Side-chain preferences of a nanobody against an Acidovorax DUF3060 domain-containing protein

Target sequence: MFISLLSACGGSSDEGHVVTVDGISMDKTINKTGRYDLEVTGARNDVTVSAGNTVGRIIVAGVNNRIFVLETATVERIELDGSGNTVYVPKGHKPPVTRHGNNNDVIER

Starting nanobody: EVQLVESGGGLVQAGGSLRLSCVASGIDVSLRILAWYRQPPGNERDWVATIHRDLTLYADSVKGRFTVSRDNAKNTLYLQMNSLEPEDTATYYCWDVRRKIWGQGTLVTVSS

Co-folded model of the target and the binder:
């Protein structure tokens, strides 16, 4: 399954790149320059944000997804919905977290 | 302006069925990440189901009994609830995940 960018047509603004992962059991690594948002809406996906990447908002709205934010990557905000989703962030990186749903967690490592 | 209006709640006997509706305005339900949540009396809101495009996801406690669907022509999200149990008693809310917008809720009471 492809990861599709909702604004692949470029839109009228360059500020709002959104990377979407909405599959089942996908293993996706994202490596982009510039600031982007990440939305994960499927189930059992493993999504990796490469080192040095700059992410604005991470939205997870699915089931049992794991998001790995690698060393030196940054995230400005994490929003969790659904159930059993985990976002791993580098030690010392403590972005604001909003939680809805059940058994959703952000872990420093 | 986005609004979500839930309806269809009521009193039902255990084992019964209800269908809840969430009528949306200001958004196109076929394009959104939409969810049903429920809040049992005196408790926090629990996630029930999510729909995005053709993907539907359910909490384990309702899987096999509840079905989420939508009618794009009516811009409406549905929750079909079958085999209702007393623990399904709650106020049910429609939720737009990206916009962070709740409806006003509709009360479902399941009597034993």
């Amino acid at each position: 399954m492809f990861i599709s960018l909702l604004s692949a047509c470029g839109g009228s603004s360059d500020e709002g790149h959104v990377v979407t992962v909405d599959g089942i059991s996908m293993d996706k690594t994202i490596n982009k320059t510039g600031r982007y948002d990440l939305e994960v809406t499927g189930a059992r996906n493993d999504v990796t944000v490469s080192a040095g990447n700059t992410v604005g908002r991470i939205i997870v709205a699915g089931v049992n997804n794991r998001i790995f934010v690698l060393e030196t990557a940054t995230v400005e905000r994490i929003e969790l919905d659904g159930s059993g989703n985990t976002v791993y962030v580098p030690k010392g990186h403590k972005p604001p977290v909003t939680r809805h749903g059940n058994n959703n967690d952000v872990i420093e490592r | 302006e986005v609004q979500l209006v839930e309806s269809g709640g009521g009193l039902v006997q255990a084992g019964g069925s209800l269908r809840l509706s969430c009528v949306a305005s200001g958004i196109d339900v076929s394009l959104r990440i939409l969810a049903w949540y429920r809040q049992p009396p005196g408790n926090e809101r629990d996630w029930v189901a999510t729909i995005h495009r053709d993907l539907t996801l359910y909490a384990d406690s309702v899987k096999g009994r509840f079905t989420v669907s939508r009618d794009n022509a009516k811009n409406t999200l549905y929750l079909q609830m079958n085999s209702l149990e007393p623990e399904d008693t709650a106020t049910y809310y429609c939720w737009d995940v990206r916009r962070k917008i709740w409806g006003q809720g509709t009360l479902v009471t399941v009597s034993s």

The site was a face of strands and glycine-rich loops on the target, including the acidic Asp22, Glu39, Glu79 and Asp81. The nanobody met it with all three CDRs and framework residues Tyr37 and Trp47 (numbering is sequential along each chain). All structures here were modelled, and every verdict on binding is a prediction from them, not a measurement. Each mutant was made from, and compared with, the best design so far, called the parent.

I33K/R98H changed CDR1's Ile33, which rested against target Thr41, and CDR3's Arg98, which formed a salt bridge with target Glu39. Its predicted binding fell far short of the parent's. No reliable pose emerged, and the pair alone could not show which mutation was responsible.

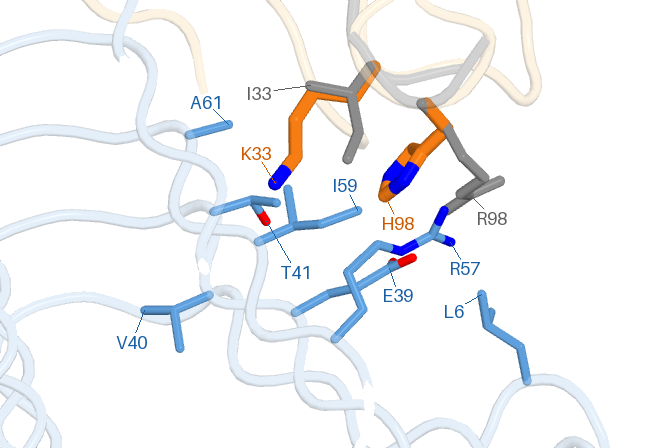
I33K/R98H overlaid on the parent's pose near target Glu39, Thr41 and Arg57, with old side chains gray, new ones orange and target residues blue. Only one of the repeated predictions is pictured each time, with dashes for its possible hydrogen bonds; only those that persist from model to model count as bonds in the text.

L57Y replaced a CDR2 leucine lying against target Gly42, Gly62 and Val63. It made for a much worse predicted binder, with no dependable placement on the target. An aromatic ring may have been too bulky and rigid so close to the target backbone.

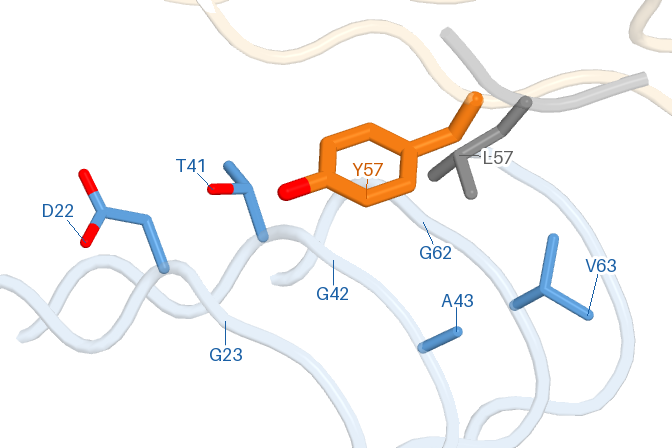
L57Y beside target Gly42, Gly62 and Val63.

L57K put lysine at the same glycine and valine patch. The modelled result was a large loss of binding. The complex could not be placed reliably, perhaps because the patch offered nothing to compensate a charged amine.

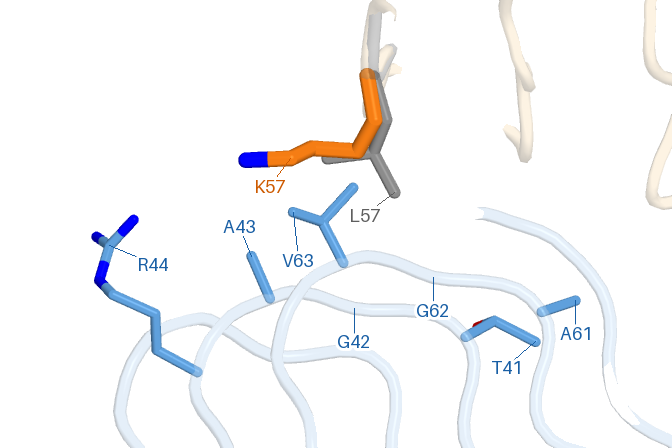
L57K overlaid on the parent's pose near target Gly42, Gly62 and Val63.

L57N/V97Y changed that leucine along with CDR3's Val97, which touched target Ala61 and Asp81. Predicted affinity fell sharply, and the pose was uncertain. Lost nonpolar contact at 57 or crowding at 97 could each have contributed.

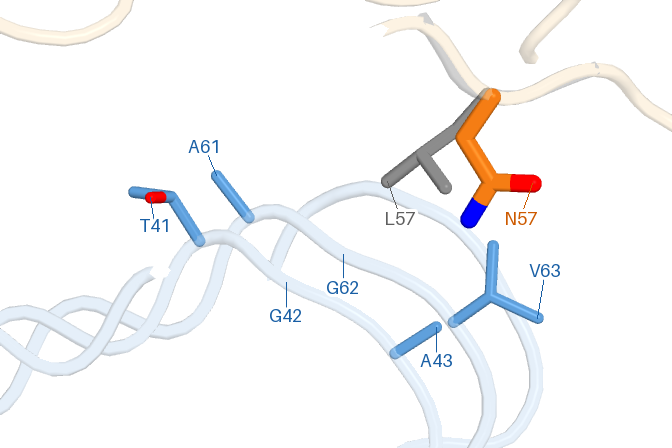
L57N overlaid on the parent's pose near target Gly42, Gly62 and Val63.

L55Y/R98N replaced CDR2's Leu55, which touched target Gly42, and Arg98, the partner of target Glu39. Computed affinity dropped far below the parent's, with no trustworthy pose. Asparagine could not keep the salt bridge, though the larger ring at 55 may also have mattered.

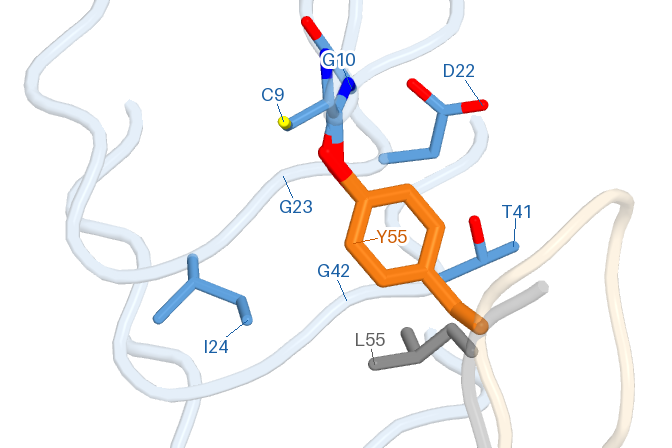
L55Y near target Asp22, Ile24 and Gly42.

D54R reversed the charge of a CDR2 residue that had no persistent contact with the target. It outperformed the parent in predicted binding and became the new parent. The arginine made no lasting contact either, so any explanation is indirect: a positive charge may have suited the acidic site better.

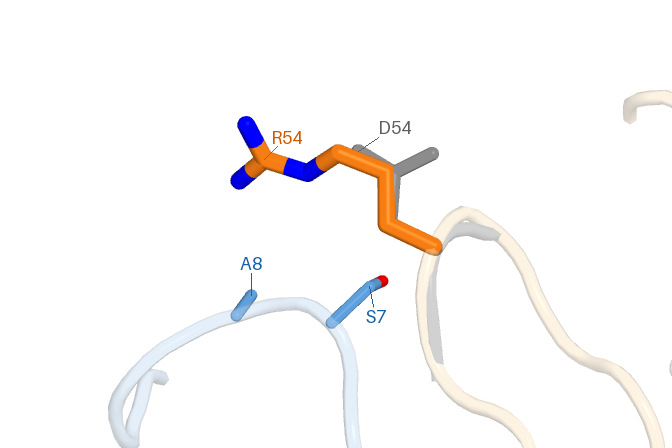
D54R near target Ser7 and Ala8, with the old binder overlaid on the new pose.

T50R/Y58R changed two CDR2 residues: Thr50 grazed target Ala61, and Tyr58 had no regular partner. The pair made for a worse predicted binder. Arg50 pressed against target Thr41 and Ala61 and hydrogen-bonded to their backbone, while Arg58 found no partner. Binder Leu55 shifted from target Gly42 to Ile24, so the added bonds may have come at the cost of the fit nearby.

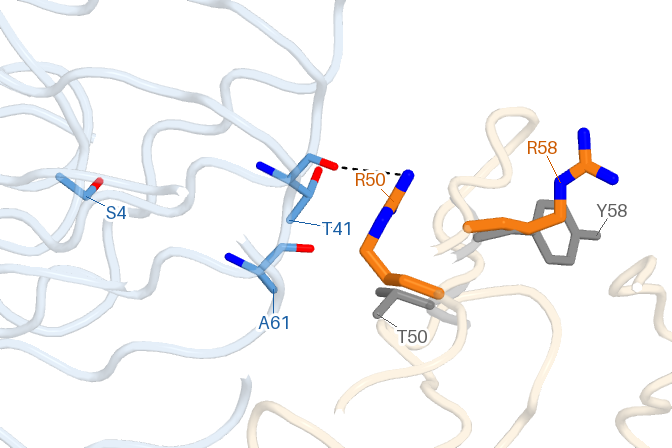
T50R/Y58R with target Ser4, Thr41 and Ala61.

L57N, now alone, replaced the leucine touching target Gly62 and Val63. The result was a loss of predicted binding. Asparagine kept the Val63 contact but lost Gly62, suggesting that a polar amide covered this patch less well.

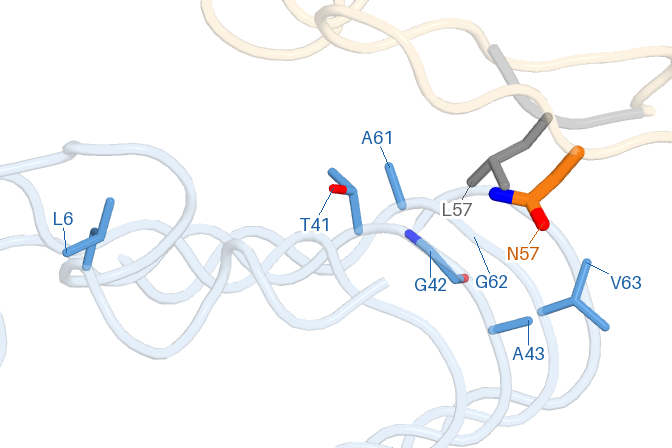
L57N beside target Gly62 and Val63.

I33K, also alone, replaced the isoleucine lying against target Glu39 and Thr41. Modelled affinity fell steeply, and no convincing pose remained. Despite the nearby glutamate, this position apparently needed compact nonpolar packing. Lysine here could have sufficed to explain the earlier I33K/R98H result.

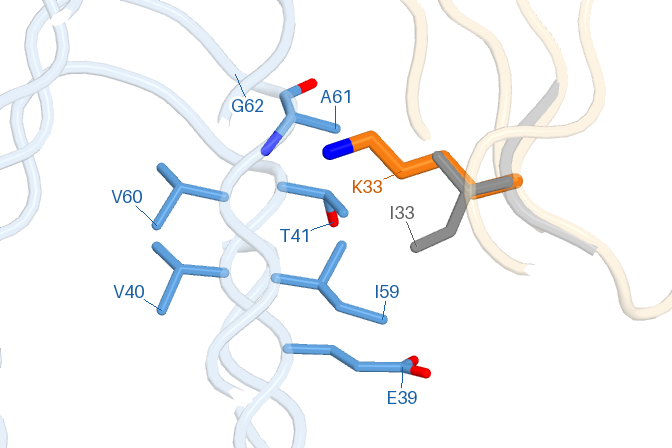
I33K overlaid on the parent's pose near target Glu39 and Thr41.

R53K/L57M changed CDR2's Arg53, which in this parent touched target Thr20, and Leu57, against target Gly62 and Val63. Predicted affinity rose, and both mutations were carried forward. Lys53 formed a salt bridge with target Asp22, as Arg53 had in the starting design. Met57 lay on target Gly42 and Gly62, and binder Leu55 moved onto target Gly23 and Ile24. The charge pair and a flexible nonpolar chain at 57 were both plausible benefits, but neither mutation was tested alone.

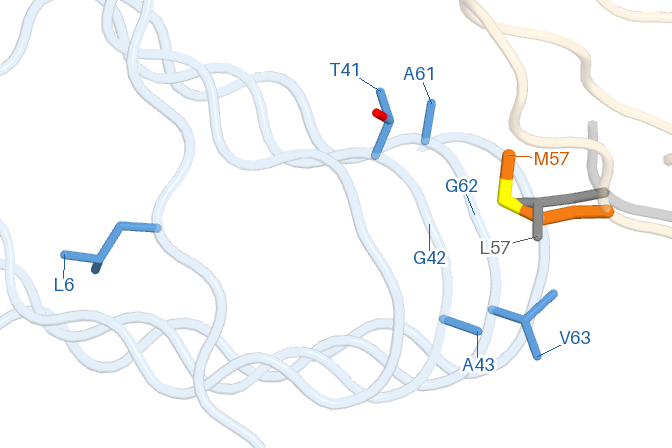
L57M beside target Gly42, Gly62 and Val63.

R32A trimmed a CDR1 arginine that had no stable contact with the target. Its computed binding far outperformed the parent's, so it became the parent. Ala32 made no steady contact either, but binder Tyr37 now packed against target Asp81, and binder Arg98 against target Glu39. Removing a long side chain may have let the surfaces settle together, although the contacts did not establish a cause.

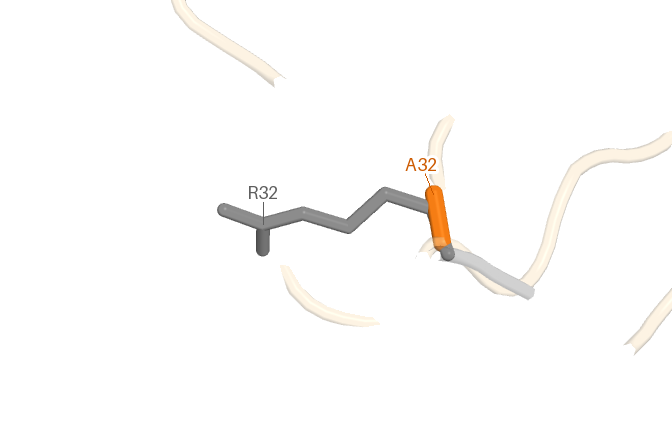
R32A, with no target residue close enough to be drawn.

T50R alone replaced a threonine that now just brushed target Asp81. It made for a much worse predicted binder. The arginine again bonded to the backbone of target Thr41 and Ala61, while binder Tyr37 lost its packing on target Asp81 and its hydrogen bond to the backbone of target His100. Both Arg50 mutants suggested that a large residue here disturbed more than it added.

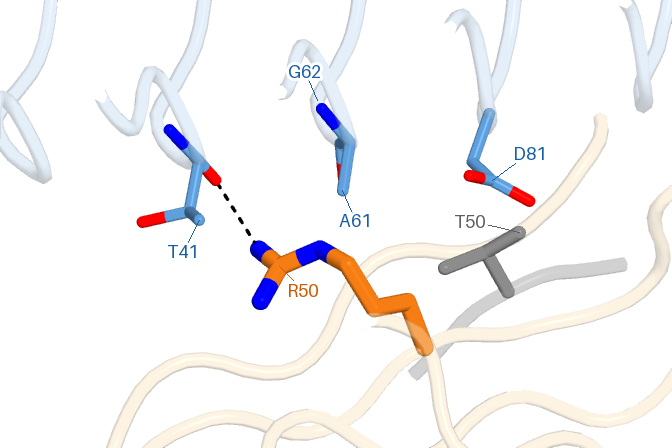
T50R among target Thr41, Ala61 and Asp81.

K100G removed a CDR3 lysine that paired with target Glu79 but also sat near the like charge of target Arg57. The model indicated essentially no change in binding, and the parent stayed. Glycine made no lasting contact, while binder Trp102 gained one with target His100. Losing the salt bridge may have been offset by that contact and by relief of the repulsion.

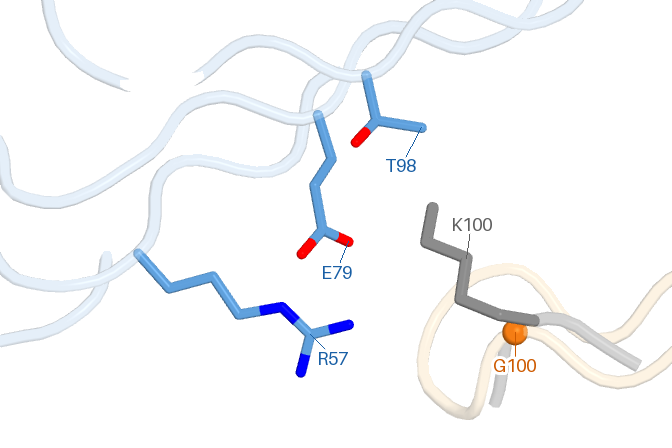
K100G near target Arg57, Glu79 and Thr98.

L55R/R98Y replaced Leu55, which lay along target Asp22, Gly23 and Ile24, and Arg98, which paired with target Glu39 and hydrogen-bonded through backbone to target Arg57. Predicted affinity fell heavily, leaving no credible pose. The pair gave up both a nonpolar contact and a salt bridge, and their costs could not be separated.

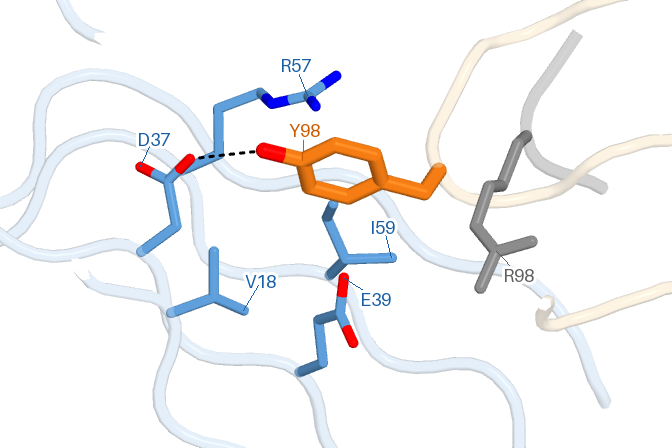
R98Y near target Glu39, Arg57 and Ile59.

L55N changed only the leucine along target Asp22, Gly23 and Ile24. Expected affinity dropped relative to the parent. Asparagine hydrogen-bonded to the backbone of target Asp22, but that apparently did not repay the lost packing.

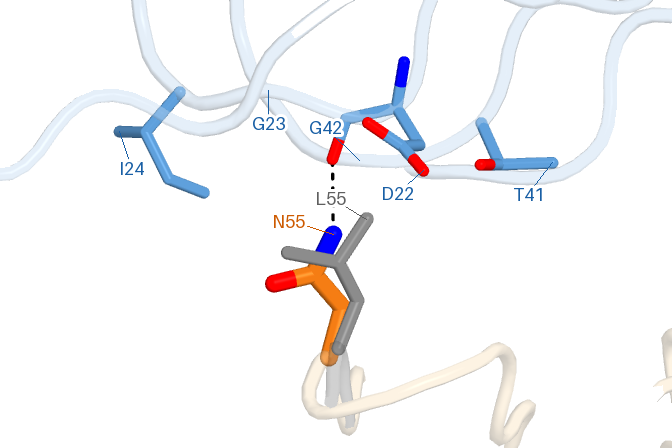
L55N beside target Asp22, Gly23 and Ile24.

I33V/K53Y shortened the isoleucine on target Thr41 and replaced the lysine paired with target Asp22. Its predicted binding greatly underperformed the parent's. Val33 only grazed target Thr41 and Ala61, Tyr53 hardly reached Asp22, and binder His52 lost its hydrogen bond to Thr41. Looser packing and the missing salt bridge could both have contributed.

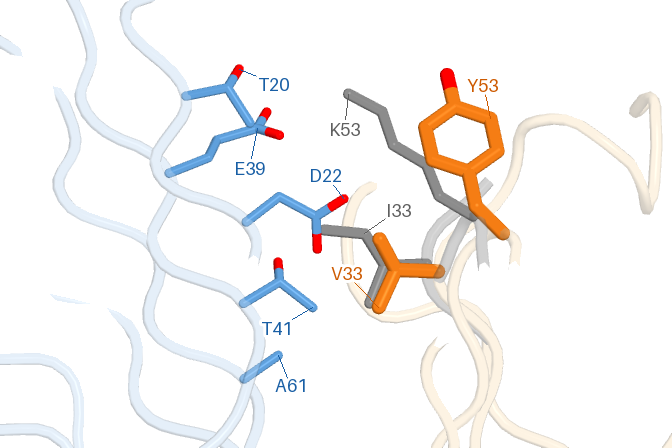
I33V/K53Y near target Asp22, Thr41 and Ala61.

The best design overall was R32A/R53K/D54R/L57M, which had a confidently modelled interface and was predicted to bind far better than the starting nanobody.

Final nanobody: EVQLVESGGGLVQAGGSLRLSCVASGIDVSLAILAWYRQPPGNERDWVATIHKRLTMYADSVKGRFTVSRDNAKNTLYLQMNSLEPEDTATYYCWDVRRKIWGQGTLVTVSS

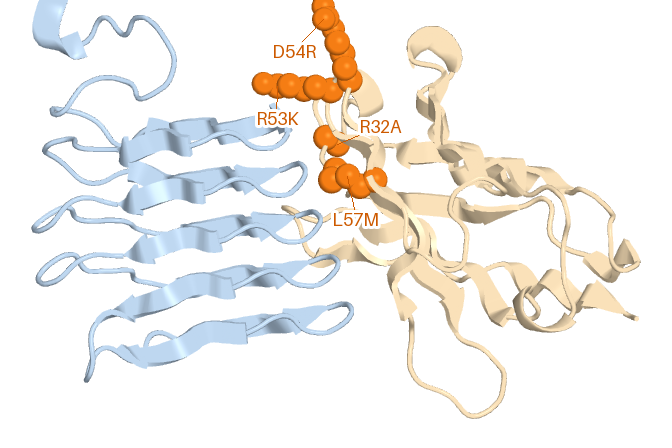
The final complex, with the target pale blue, the binder pale orange and side chains that differ from the start as orange spheres.

Overall, the predictions favored medium-sized nonpolar side chains on the target's small residues: binder Ile33 on Thr41, Leu55 along Asp22 to Ile24, and methionine or leucine at 57 on Gly42, Gly62 and Val63. They also favored keeping binder Lys53 opposite target Asp22 and binder Arg98 opposite target Glu39, though neither position was changed alone. Binder Lys100 appeared dispensable. Away from direct contact, alanine at 32 and arginine at 54 were preferred.

The rest of the modelled interface came from binder Tyr37 and Trp95 on target Asp81 and His100, Trp47 on target Val63, Gly82 and Ser83, and His52 on target Thr41, none of which was mutated. Binder Val97 touched target Asp81 and was changed only in a pair. The predictions argued against lysine at 33, tyrosine, lysine or asparagine at 57, asparagine at 55 and arginine at 50. At those last two positions, new hydrogen bonds did not appear to be worth the packing they disturbed.